Nanobody substitutions against the UPF0102 protein MICA_514

The surface that the starting nanobody covers on MICA_514, a UPF0102 protein from Micavibrio aeruginosavorus, is one face of a helix, rich in aromatic and aliphatic side chains, together with a neighbouring loop and strand. Every structure and every effect on binding described here comes from computation, and none has been measured.

Target: MKKGEPDRYRRGMNAEFWAAVYLRVCGYRILERRCRTPVGEIDIVARRGKNLVFVEVKTRMDMVTALESISPTQRGRIVRAAQYYMARLRGEFDPRFDVIAIVPPFSLRHIRNAWDLSGAL

Starting nanobody: QVQLVESGGGLVQPGGSLRLSCAASGITGSIFAMGWYRQAPGKQRELVARSIGPFITDYADSVKGRFTISRDNDKSTVYLQMNSLKPEDTAVYYCNIYEVNPGTEELTESWGQGTQVTVSS

Folding the sequences together gives this model.
Amino acid sequence: MKKGEPDRYRRGMNAEFWAAVYLRVCGYRILERRCRTPVGEIDIVARRGKNLVFVEVKTRMDMVTALESISPTQRGRIVRAAQYYMARLRGEFDPRFDVIAIVPPFSLRHIRNAWDLSGAL
Amino acid sequence: QVQLVESGGGLVQPGGSLRLSCAASGITGSIFAMGWYRQAPGKQRELVARSIGPFITDYADSVKGRFTISRDNDKSTVYLQMNSLKPEDTAVYYCNIYEVNPGTEELTESWGQGTQVTVSS
């Protein structure tokens, strides 16, 4: 693999990269990538207007329900990390939890409002 | 330098069809997204149709079912087939692209100069 070296390891990172580029094309501003907090990690934090969006990026072999691939435990961790992040922000934002699922070779699905602050779908 | 050349605009009666083309040259990175926006007099520029990577195609609600974006990746060209045209489709139509330079992760947006579409009886 000449273009995009080192490319084999970047397949997972390429998914997050393409998700971030997708969001930027759709008008979001990327605030953080791989945002690490003491209580968990968030793949992408993005903003568009008043919406503060916490995005989980999934790479799957098929398009079977991306929401079911994210366990209640994982959703809870992401919510806690988002609350930690928001506590350090100035201003008022409407939090939103999204999923971007990438299924090779040619599918991307952006699921808006995948769960709420309680972790409920 | 990236140059975008739109063609295919013109005057057409309501219910008619037009096919717009946008040819890109001078590309140095990877083309991530290509699309069409439009701006009517006194209005803000709005998205009409967009093809994002191999993953997704977005349409404005007002054109769904009537317009079809397509592309020729080998020629760096995007097309907009516009059917069942209405007077409210009258606008200057602009092509744009988003280039991504994976090495720098830089996203660059380029625009054409526009082509007039007028739908009038």
């Amino acid at each position: 693999m000449k273009k995009g070296e080192p490319d084999r390891y970047r397949r997972g990172m390429n998914a997050e990269f393409w998700a971030a580029v997708y969001l930027r094309v759709c008008g979001y501003r990327i605030l953080e990538r791989r945002c690490r907090t003491p209580v968990g990690e968030i793949d992408i934090v993005a903003r568009r207007g008043k919406n503060l969006v916490f995005v989980e990026v999934k790479t799957r072999m098929d398009m079977v329900t991306a929401l079911e691939s994210i366990s209640p435990t994982q959703r809870g961790r992401i919510v806690r990390a988002a609350q930690y992040y928001m506590a350090r922000l100035r201003g008022e934002f409407d939090p939103r939890f999204d999923v971007i699922a990438i299924v090779p070779p040619f599918s991307l699905r952006h699921i808006r409002n995948a769960w709420d602050l309680s972790g409920a779908l | 330098q990236v140059q975008l050349v739109e063609s295919g605009g013109g005057l057409v009666q309501p219910g008619g069809s037009l096919r717009l083309s946008c040819a890109a040259s001078g590309i140095t990175g990877s083309i991530f997204a290509m699309g069409w926006y439009r701006q009517a007099p006194g209005k803000q520029r709005e998205l009409v149709a967009r093809s994002i990577g191999p993953f997704i195609t977005d349409y404005a609600d007002s054109v769904k079912g009537r317009f079809t974006i397509s592309r020729d990746n080998d020629k760096s060209t995007v097309y907009l087939q516009m059917n069942s045209l209405k007077p409210e489709d009258t606008a200057v139509y602009y092509c744009n692209i988003y280039e991504v330079n994976p090495g720098t992760e830089e996203l660059t947006e380029s625009w054409g100069q526009g082509t007039q579409v007028t739908v009038s009886s």

Numbering runs sequentially along each chain rather than following an antibody scheme. All substitutions are in the nanobody, and each mutant is made from and compared with the reference, the best design so far.

Problem: What is the binding verdict on Phe32 to Met with Leu107 to Arg?

Solution: Unfavorable, with weaker binding predicted. In the reference, Phe32 of CDR1 rests against target Trp18, Val21, Tyr22 and Val25, while Leu107 of CDR3 meets target Val21 and Arg24. The mutant cannot be placed reliably. A new arginine might repel target Arg24, but the loss of the ring could matter too.

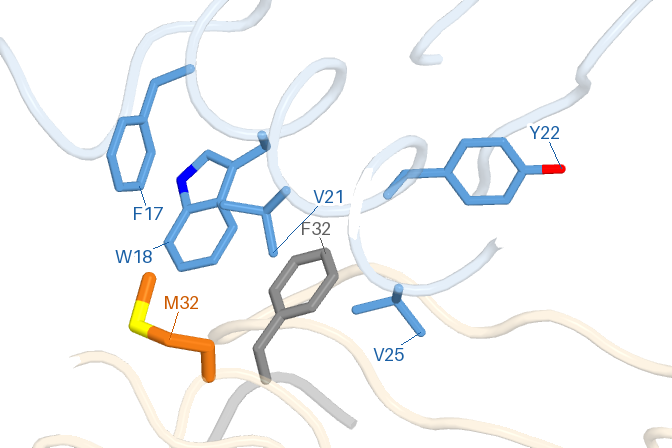
Phe32 to Met near target Trp18, Val21, Tyr22 and Val25, with the old side chain gray, the new one orange and target residues blue. In every panel, a dashed line is a polar contact in that particular model; the text counts only contacts that most of the models share.

Problem: Would swapping the reference for a mutant with Arg50 to Pro, Phe55 to Ser and Tyr98 to Phe improve binding?

Solution: No, a predicted setback. Arg50 of CDR2 normally hydrogen-bonds to the backbone of target Val25, Tyr98 of CDR3 touches that same valine, and Phe55 of CDR2 covers target Phe106 and Ser107. Proline cannot donate such a bond, which is one possible cause, though no dependable pose emerges.

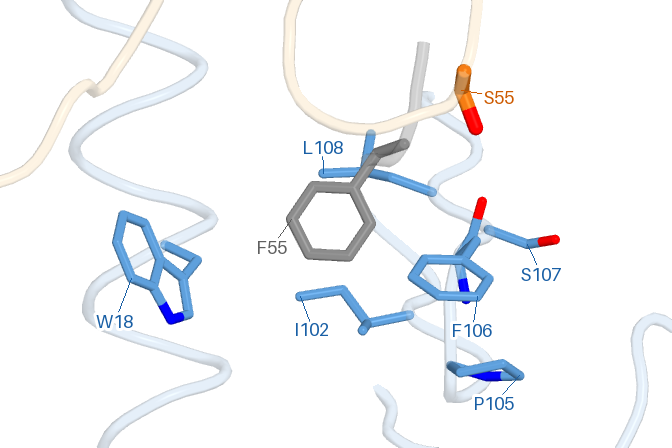
Phe55 to Ser, overlaid on the reference pose, near target Phe106, Ser107 and Leu108.

Problem: Should Pro54 to Gly with Pro102 to Glu bind worse than the reference?

Solution: No, it is predicted to bind better. Pro54 of CDR2 only grazes target Phe106, and glycine makes no lasting contact. In CDR3, Glu102 reaches target Trp18, where proline touched nothing consistently. Removing two rigid prolines may let the loops settle, although their contributions cannot be separated. Both substitutions are carried forward.

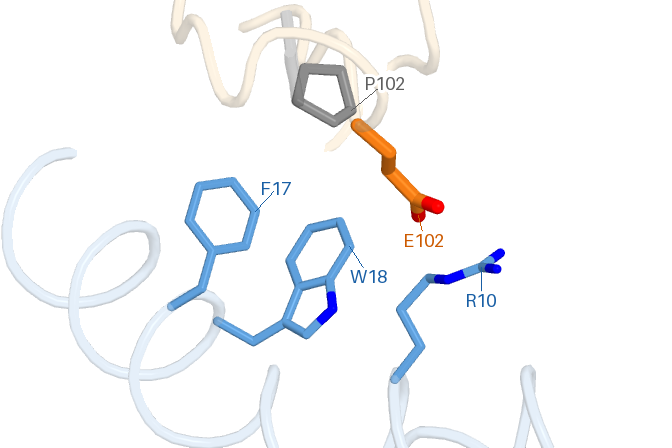
Pro102 to Glu near target Arg10, Phe17 and Trp18.

Problem: Is combining Phe32 to Tyr, Ile56 to Val and Tyr98 to Ser likely to strengthen binding?

Solution: No, it is predicted to weaken it greatly. Ile56 of CDR2 lies against target Tyr22 and Leu108, and Phe32 and Tyr98 both touch target Val25. Shortening two side chains and adding a hydroxyl to the third plausibly spoils this nonpolar fit, but the modelled placement is too uncertain to tell.

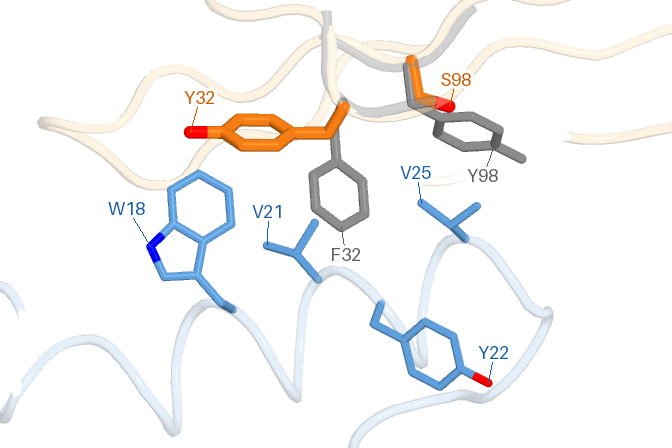
Phe32 to Tyr and Tyr98 to Ser, overlaid on the reference pose, near target Trp18, Val21, Tyr22 and Val25.

Problem: What is the verdict on Ile56 to Leu, Tyr98 to Thr and Leu107 to Gln?

Solution: Unfavorable, as computed binding weakens. Leu56 keeps target Tyr22 and trades Leu108 for Val25, while Thr98 and Gln107 lose the helix contacts of their larger or less polar predecessors. The nanobody shifts, and its Phe32 and Ala33 leave target Val25. A new hydrogen bond from Glu102 to target Trp18 apparently does not compensate.

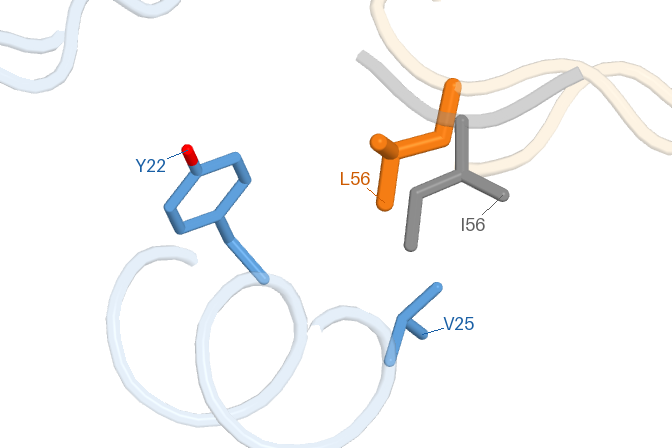
Ile56 to Leu, with the reference overlaid on the new pose, near target Tyr22 and Val25.

Problem: Would adopting Phe32 to Pro with Tyr98 to Leu improve binding?

Solution: No, the prediction is a setback. Pro32 gains target Phe17 but gives up Tyr22 and Val25, and Leu98 moves from target Val25 to Val21 and Arg24. As the pose slides, Ile56 also loses target Tyr22. The new nonpolar contacts seem a poor exchange for the old.

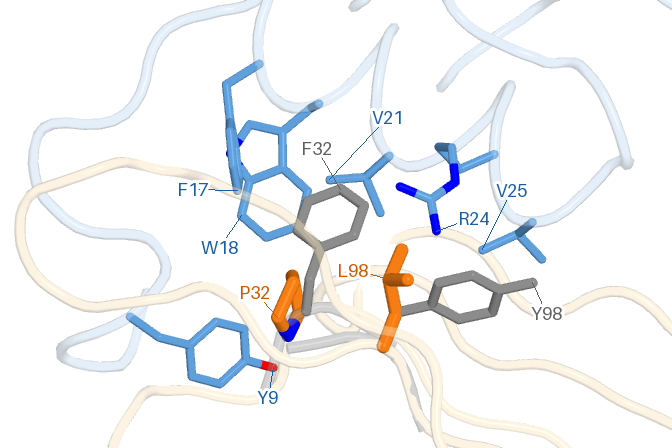
Phe32 to Pro and Tyr98 to Leu, with the reference overlaid on the new pose, near target Phe17, Trp18, Val21 and Arg24.

Problem: Should Ile52 to Gln, Phe55 to Tyr and Glu102 to Asp together bind worse than the reference?

Solution: Yes, far worse by prediction, and with no credible pose. Ile52 of CDR2 normally sits against target Tyr22 and Val25, where a polar amide is probably ill suited. The mutant also adds a hydroxyl to the ring beside target Phe106 and shortens the side chain reaching target Trp18, so the blame may be shared.

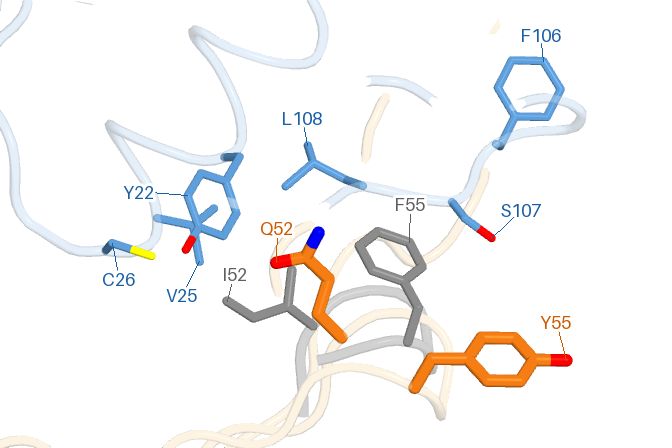
Phe55 to Tyr and Ile52 to Gln near target Tyr22, Val25, Phe106 and Leu108.

Problem: Are Phe32 to Leu, Ile52 to Thr and Phe55 to Gln likely to strengthen binding?

Solution: No, a large weakening is expected. Phe32 and Ile52 share target Tyr22 and Val25, and Phe55 spans target Phe106 to Leu108. Removing nonpolar bulk from all three at once may leave too little to hold the nanobody, whose position becomes uncertain.

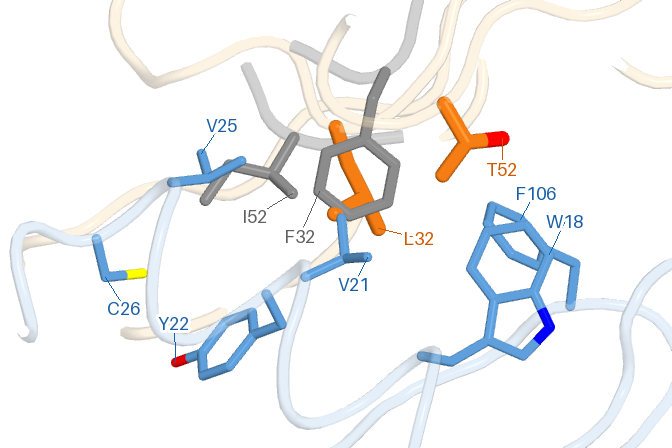
Phe32 to Leu and Ile52 to Thr near target Trp18, Val21, Tyr22 and Val25.

Problem: What is the verdict on Ile52 to Ala with Tyr98 to Phe?

Solution: Unfavorable, with weaker modelled binding. Phe98 touches target Val25 as tyrosine did, but Ala52 reaches neither Tyr22 nor Val25 of the target. Arg50 now leans on that valine, evidently without making up the difference. The missing isoleucine bulk is the likelier cause, though the lost hydroxyl may contribute.

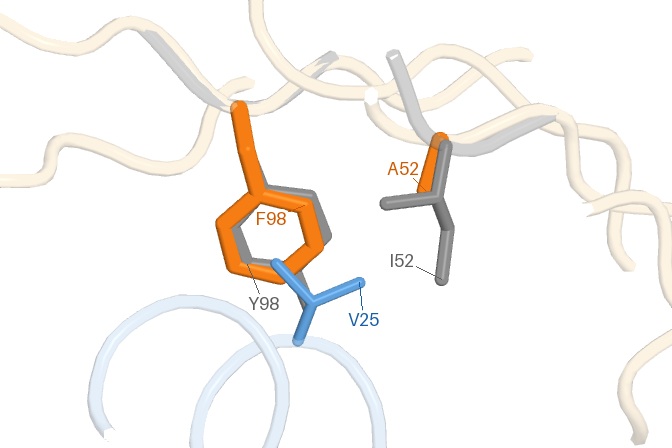
Ile52 to Ala and Tyr98 to Phe, with the reference overlaid on the new pose, near target Val25.

Problem: Would switching to Phe32 to Leu, Arg50 to Trp and Leu107 to Gln be an improvement?

Solution: No, a computed setback. The mutant replaces the arginine bonded to the backbone of target Val25 with a bulky ring, and alters two nonpolar contacts with target Val21. It finds no convincing placement, so the contacts cannot single out a cause.

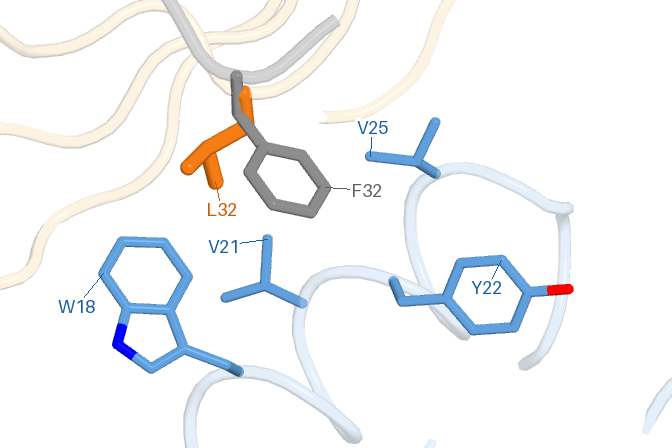
Phe32 to Leu, overlaid on the reference pose, near target Trp18, Val21, Tyr22 and Val25.

Problem: Should Phe32 to Met, Ile52 to Leu and Tyr98 to Phe bind worse than the reference?

Solution: Yes, much worse in the prediction, which yields no trustworthy pose. Each substitution is conservative, yet all three original residues touch target Val25. This suggests that shape matters around that valine as well as hydrophobicity.

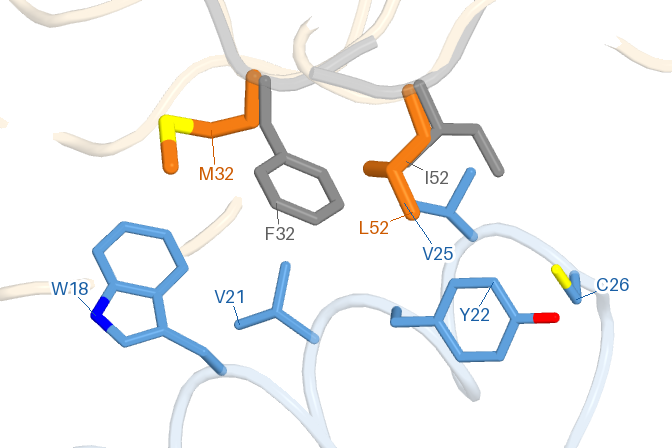
Phe32 to Met and Ile52 to Leu, overlaid on the reference pose, near target Val21, Tyr22 and Val25.

Problem: Is the set Phe32 to Lys, Arg50 to His and Glu102 to Asp likely to strengthen binding?

Solution: No, it is expected to weaken it. Lys32 meets target Phe17 and Trp18 but abandons Val21, Tyr22 and Val25, perhaps because its charge suits them poorly. His50 touches target Val25 without arginine's hydrogen bond, and the shorter Asp102 loses target Trp18. The nanobody shifts, and its Tyr37 bonds to the backbone of target Val25 instead.

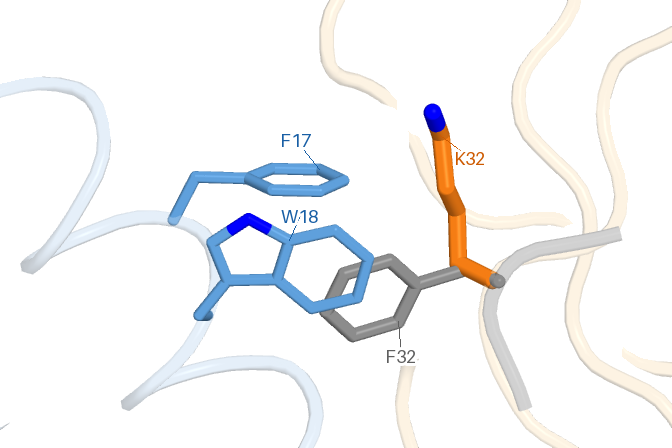
Phe32 to Lys, with the reference overlaid on the new pose, near target Phe17 and Trp18.

Problem: What is the verdict on Ile52 to Leu, Val100 to Leu and Glu105 to Asp?

Solution: Strongly unfavorable, with much weaker binding predicted and no settled pose. In the reference's CDR3, Val100 meets target Phe17 and Trp18, and Glu105 lies against target Phe17. Lengthening one and shortening the other may upset that fit, while leucine again changes the shape presented to target Tyr22 and Val25.

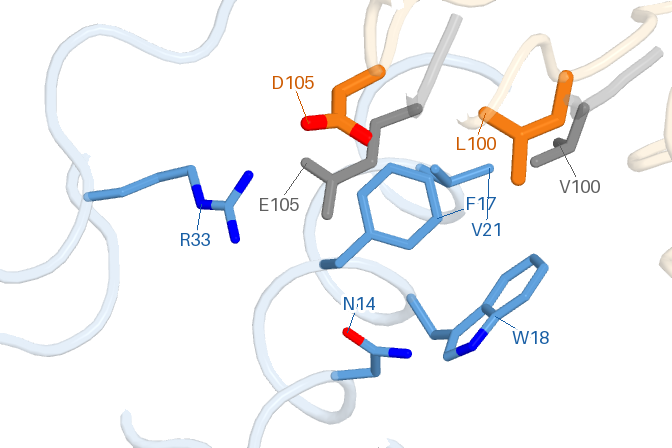
Glu105 to Asp and Val100 to Leu, overlaid on the reference pose, near target Phe17, Trp18 and Arg33.

Problem: Would swapping the reference for Phe32 to Val, Gly53 to Ile and Phe55 to Asn improve binding?

Solution: Yes, a predicted improvement. Val32 retains only target Val21, but Ile53 of CDR2 reaches target Phe106, which glycine did not, and Asn55 exchanges the ring's nonpolar contacts for a hydrogen bond to target Ser107. In the shifted pose, Gly54 bonds backbone to backbone with target Leu108, and the backbone of Glu105 bonds to target Arg24. Neither phenylalanine is therefore indispensable, perhaps because isoleucine supplies bulk while CDR2 pairs with the target strand. All three substitutions are carried forward, with the credit undivided.

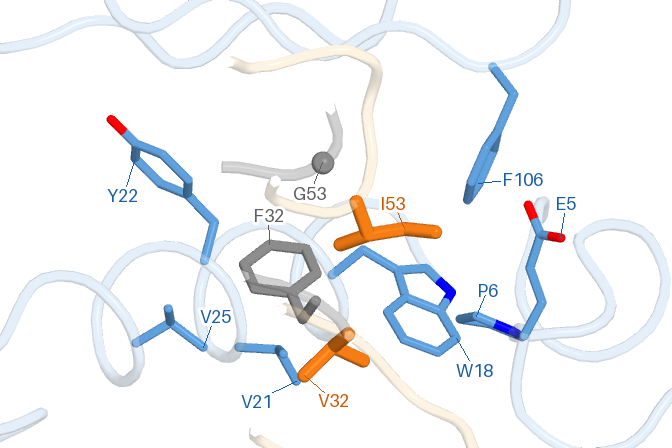
Phe32 to Val and Gly53 to Ile near target Trp18, Val21, Tyr22 and Phe106.

Problem: Should Thr28 to Ser, Gly54 to Leu and Ile56 to Gln bind worse than the reference?

Solution: Yes, worse as modelled. Position 28 of CDR1 has no regular contact either way. Leu54 keeps the backbone bond to target Leu108 and adds contacts including target Ile102 and Phe106. Gln56 keeps isoleucine's partners and bonds to the backbone of target Leu108. However, the pose moves and Asn55 loses its bond to target Ser107. That loss may count, but the contacts do not fully explain the result.

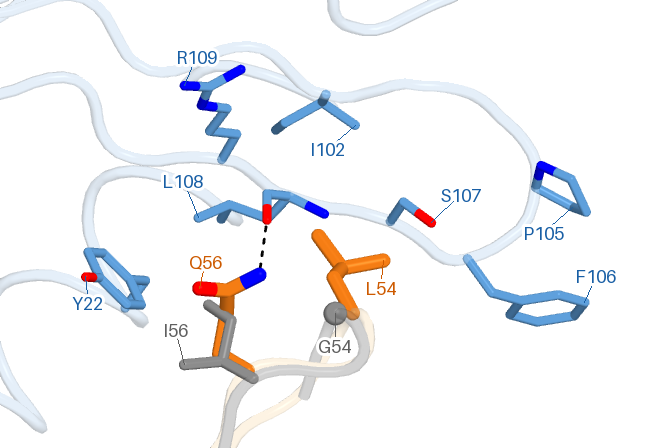
Gly54 to Leu and Ile56 to Gln near target Tyr22, Phe106, Ser107 and Leu108.

Problem: Is Ile31 to Pro with Glu105 to Leu likely to strengthen binding?

Solution: No, the computed effect is a weakening. Neither residue at position 31 of CDR1 holds the target. Leu105 touches target Gly12 and Phe17, but glutamate's salt bridge with target Arg33 and backbone bond to target Arg24 disappear. The pose shifts, drawing Val100 and Glu102 off target Trp18. Losing the charge is a plausible cause, although proline could also reshape CDR1.

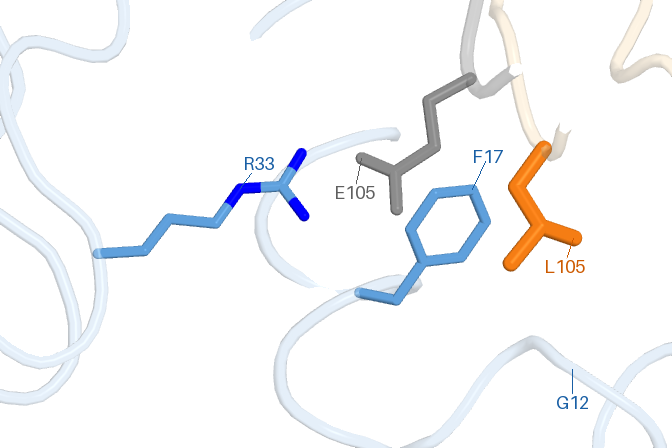
Glu105 to Leu near target Gly12, Phe17 and Arg33.

Problem: What is the verdict on Ile56 to Thr with Leu107 to Glu?

Solution: Unfavorable, with weaker binding expected. Thr56 hydrogen-bonds to target Tyr22 and Glu107 forms a salt bridge with target Arg24, replacing nonpolar contacts that also included target Leu108 and Val25. The nanobody moves, and Gly54, Asn55 and Glu105 lose hydrogen bonds to the target. The new polar pairs appear to cost more than they supply.

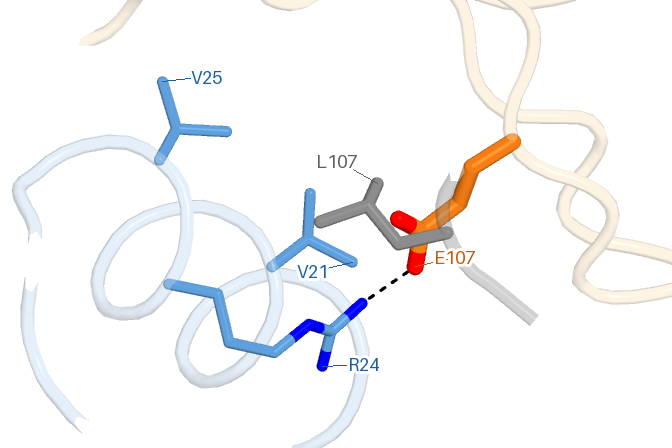
Leu107 to Glu near target Val21, Arg24 and Val25.

Problem: Would taking Asp58 to Glu, Gly103 to Glu and Thr108 to Arg improve on the reference?

Solution: Yes, the prediction is an improvement. None of the old residues has a persistent target contact. Glu103 of CDR3 now lies along target Arg10 and forms a salt bridge with it, while Glu58 of CDR2 just brushes target Cys26 and Arg108 of CDR3 stays clear. Ser30, Ile53 and Glu102 gain target Tyr9, though Val100 loses target Trp18. The salt bridge is the most evident explanation, but it is not tested alone. All three substitutions are kept.

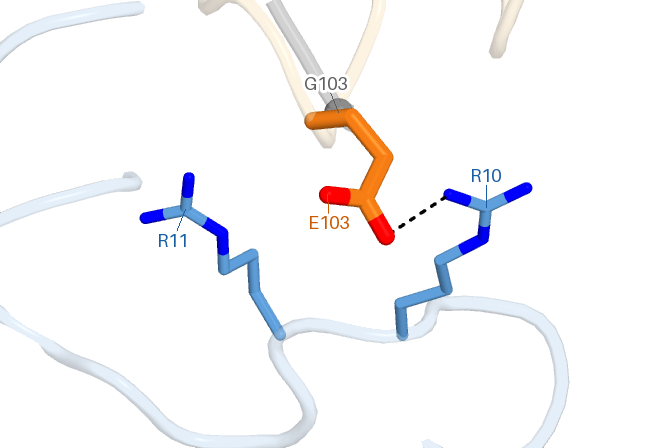
Gly103 to Glu near target Arg10 and Arg11.

This last mutant is the best design overall. It is predicted to bind far better than the starting nanobody, with a confidently modelled interface.

Final nanobody: QVQLVESGGGLVQPGGSLRLSCAASGITGSIVAMGWYRQAPGKQRELVARSIIGNITEYADSVKGRFTISRDNDKSTVYLQMNSLKPEDTAVYYCNIYEVNEETEELRESWGQGTQVTVSS

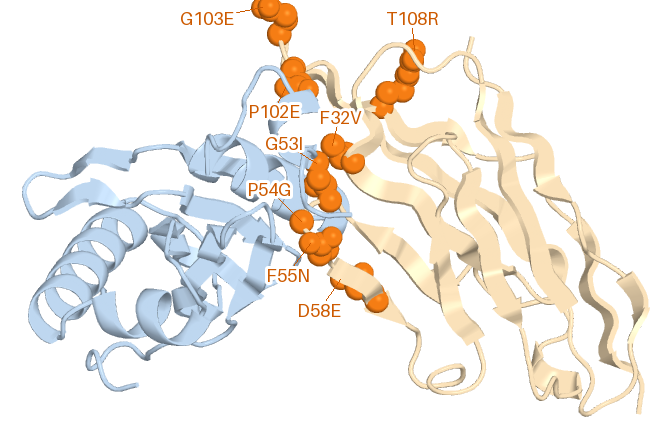
The final complex, with the target pale blue, the nanobody pale orange and side chains that differ from the start as orange spheres.

On the target's helix, the predictions favor well-fitted, largely nonpolar side chains: Ile52, Tyr98 and Leu107 around target Val25, Ile56 against target Tyr22 and Leu108, Val32 against target Val21, and Val100 against target Phe17. Arg50 adds a hydrogen bond to the backbone of target Val25. At the target's strand, they favor a backbone pairing from Gly54 and a small amide at position 55, with hydrophobic Ile53 reaching target Tyr9, Trp18 and Phe106.

Near the target's arginines, the predictions favor glutamates in CDR3. Glu102 hydrogen-bonds to the backbone of target Arg10 and Arg11, Glu103 pairs with target Arg10, and Glu105 pairs with target Arg11 and Arg33. They disfavor shortening Glu102 or Glu105, putting polar groups at nanobody positions 52, 56 or 107, replacing Arg50 or Tyr98, and adding contacts at the expense of existing hydrogen bonds. Because every mutant combines substitutions, these preferences remain inferences.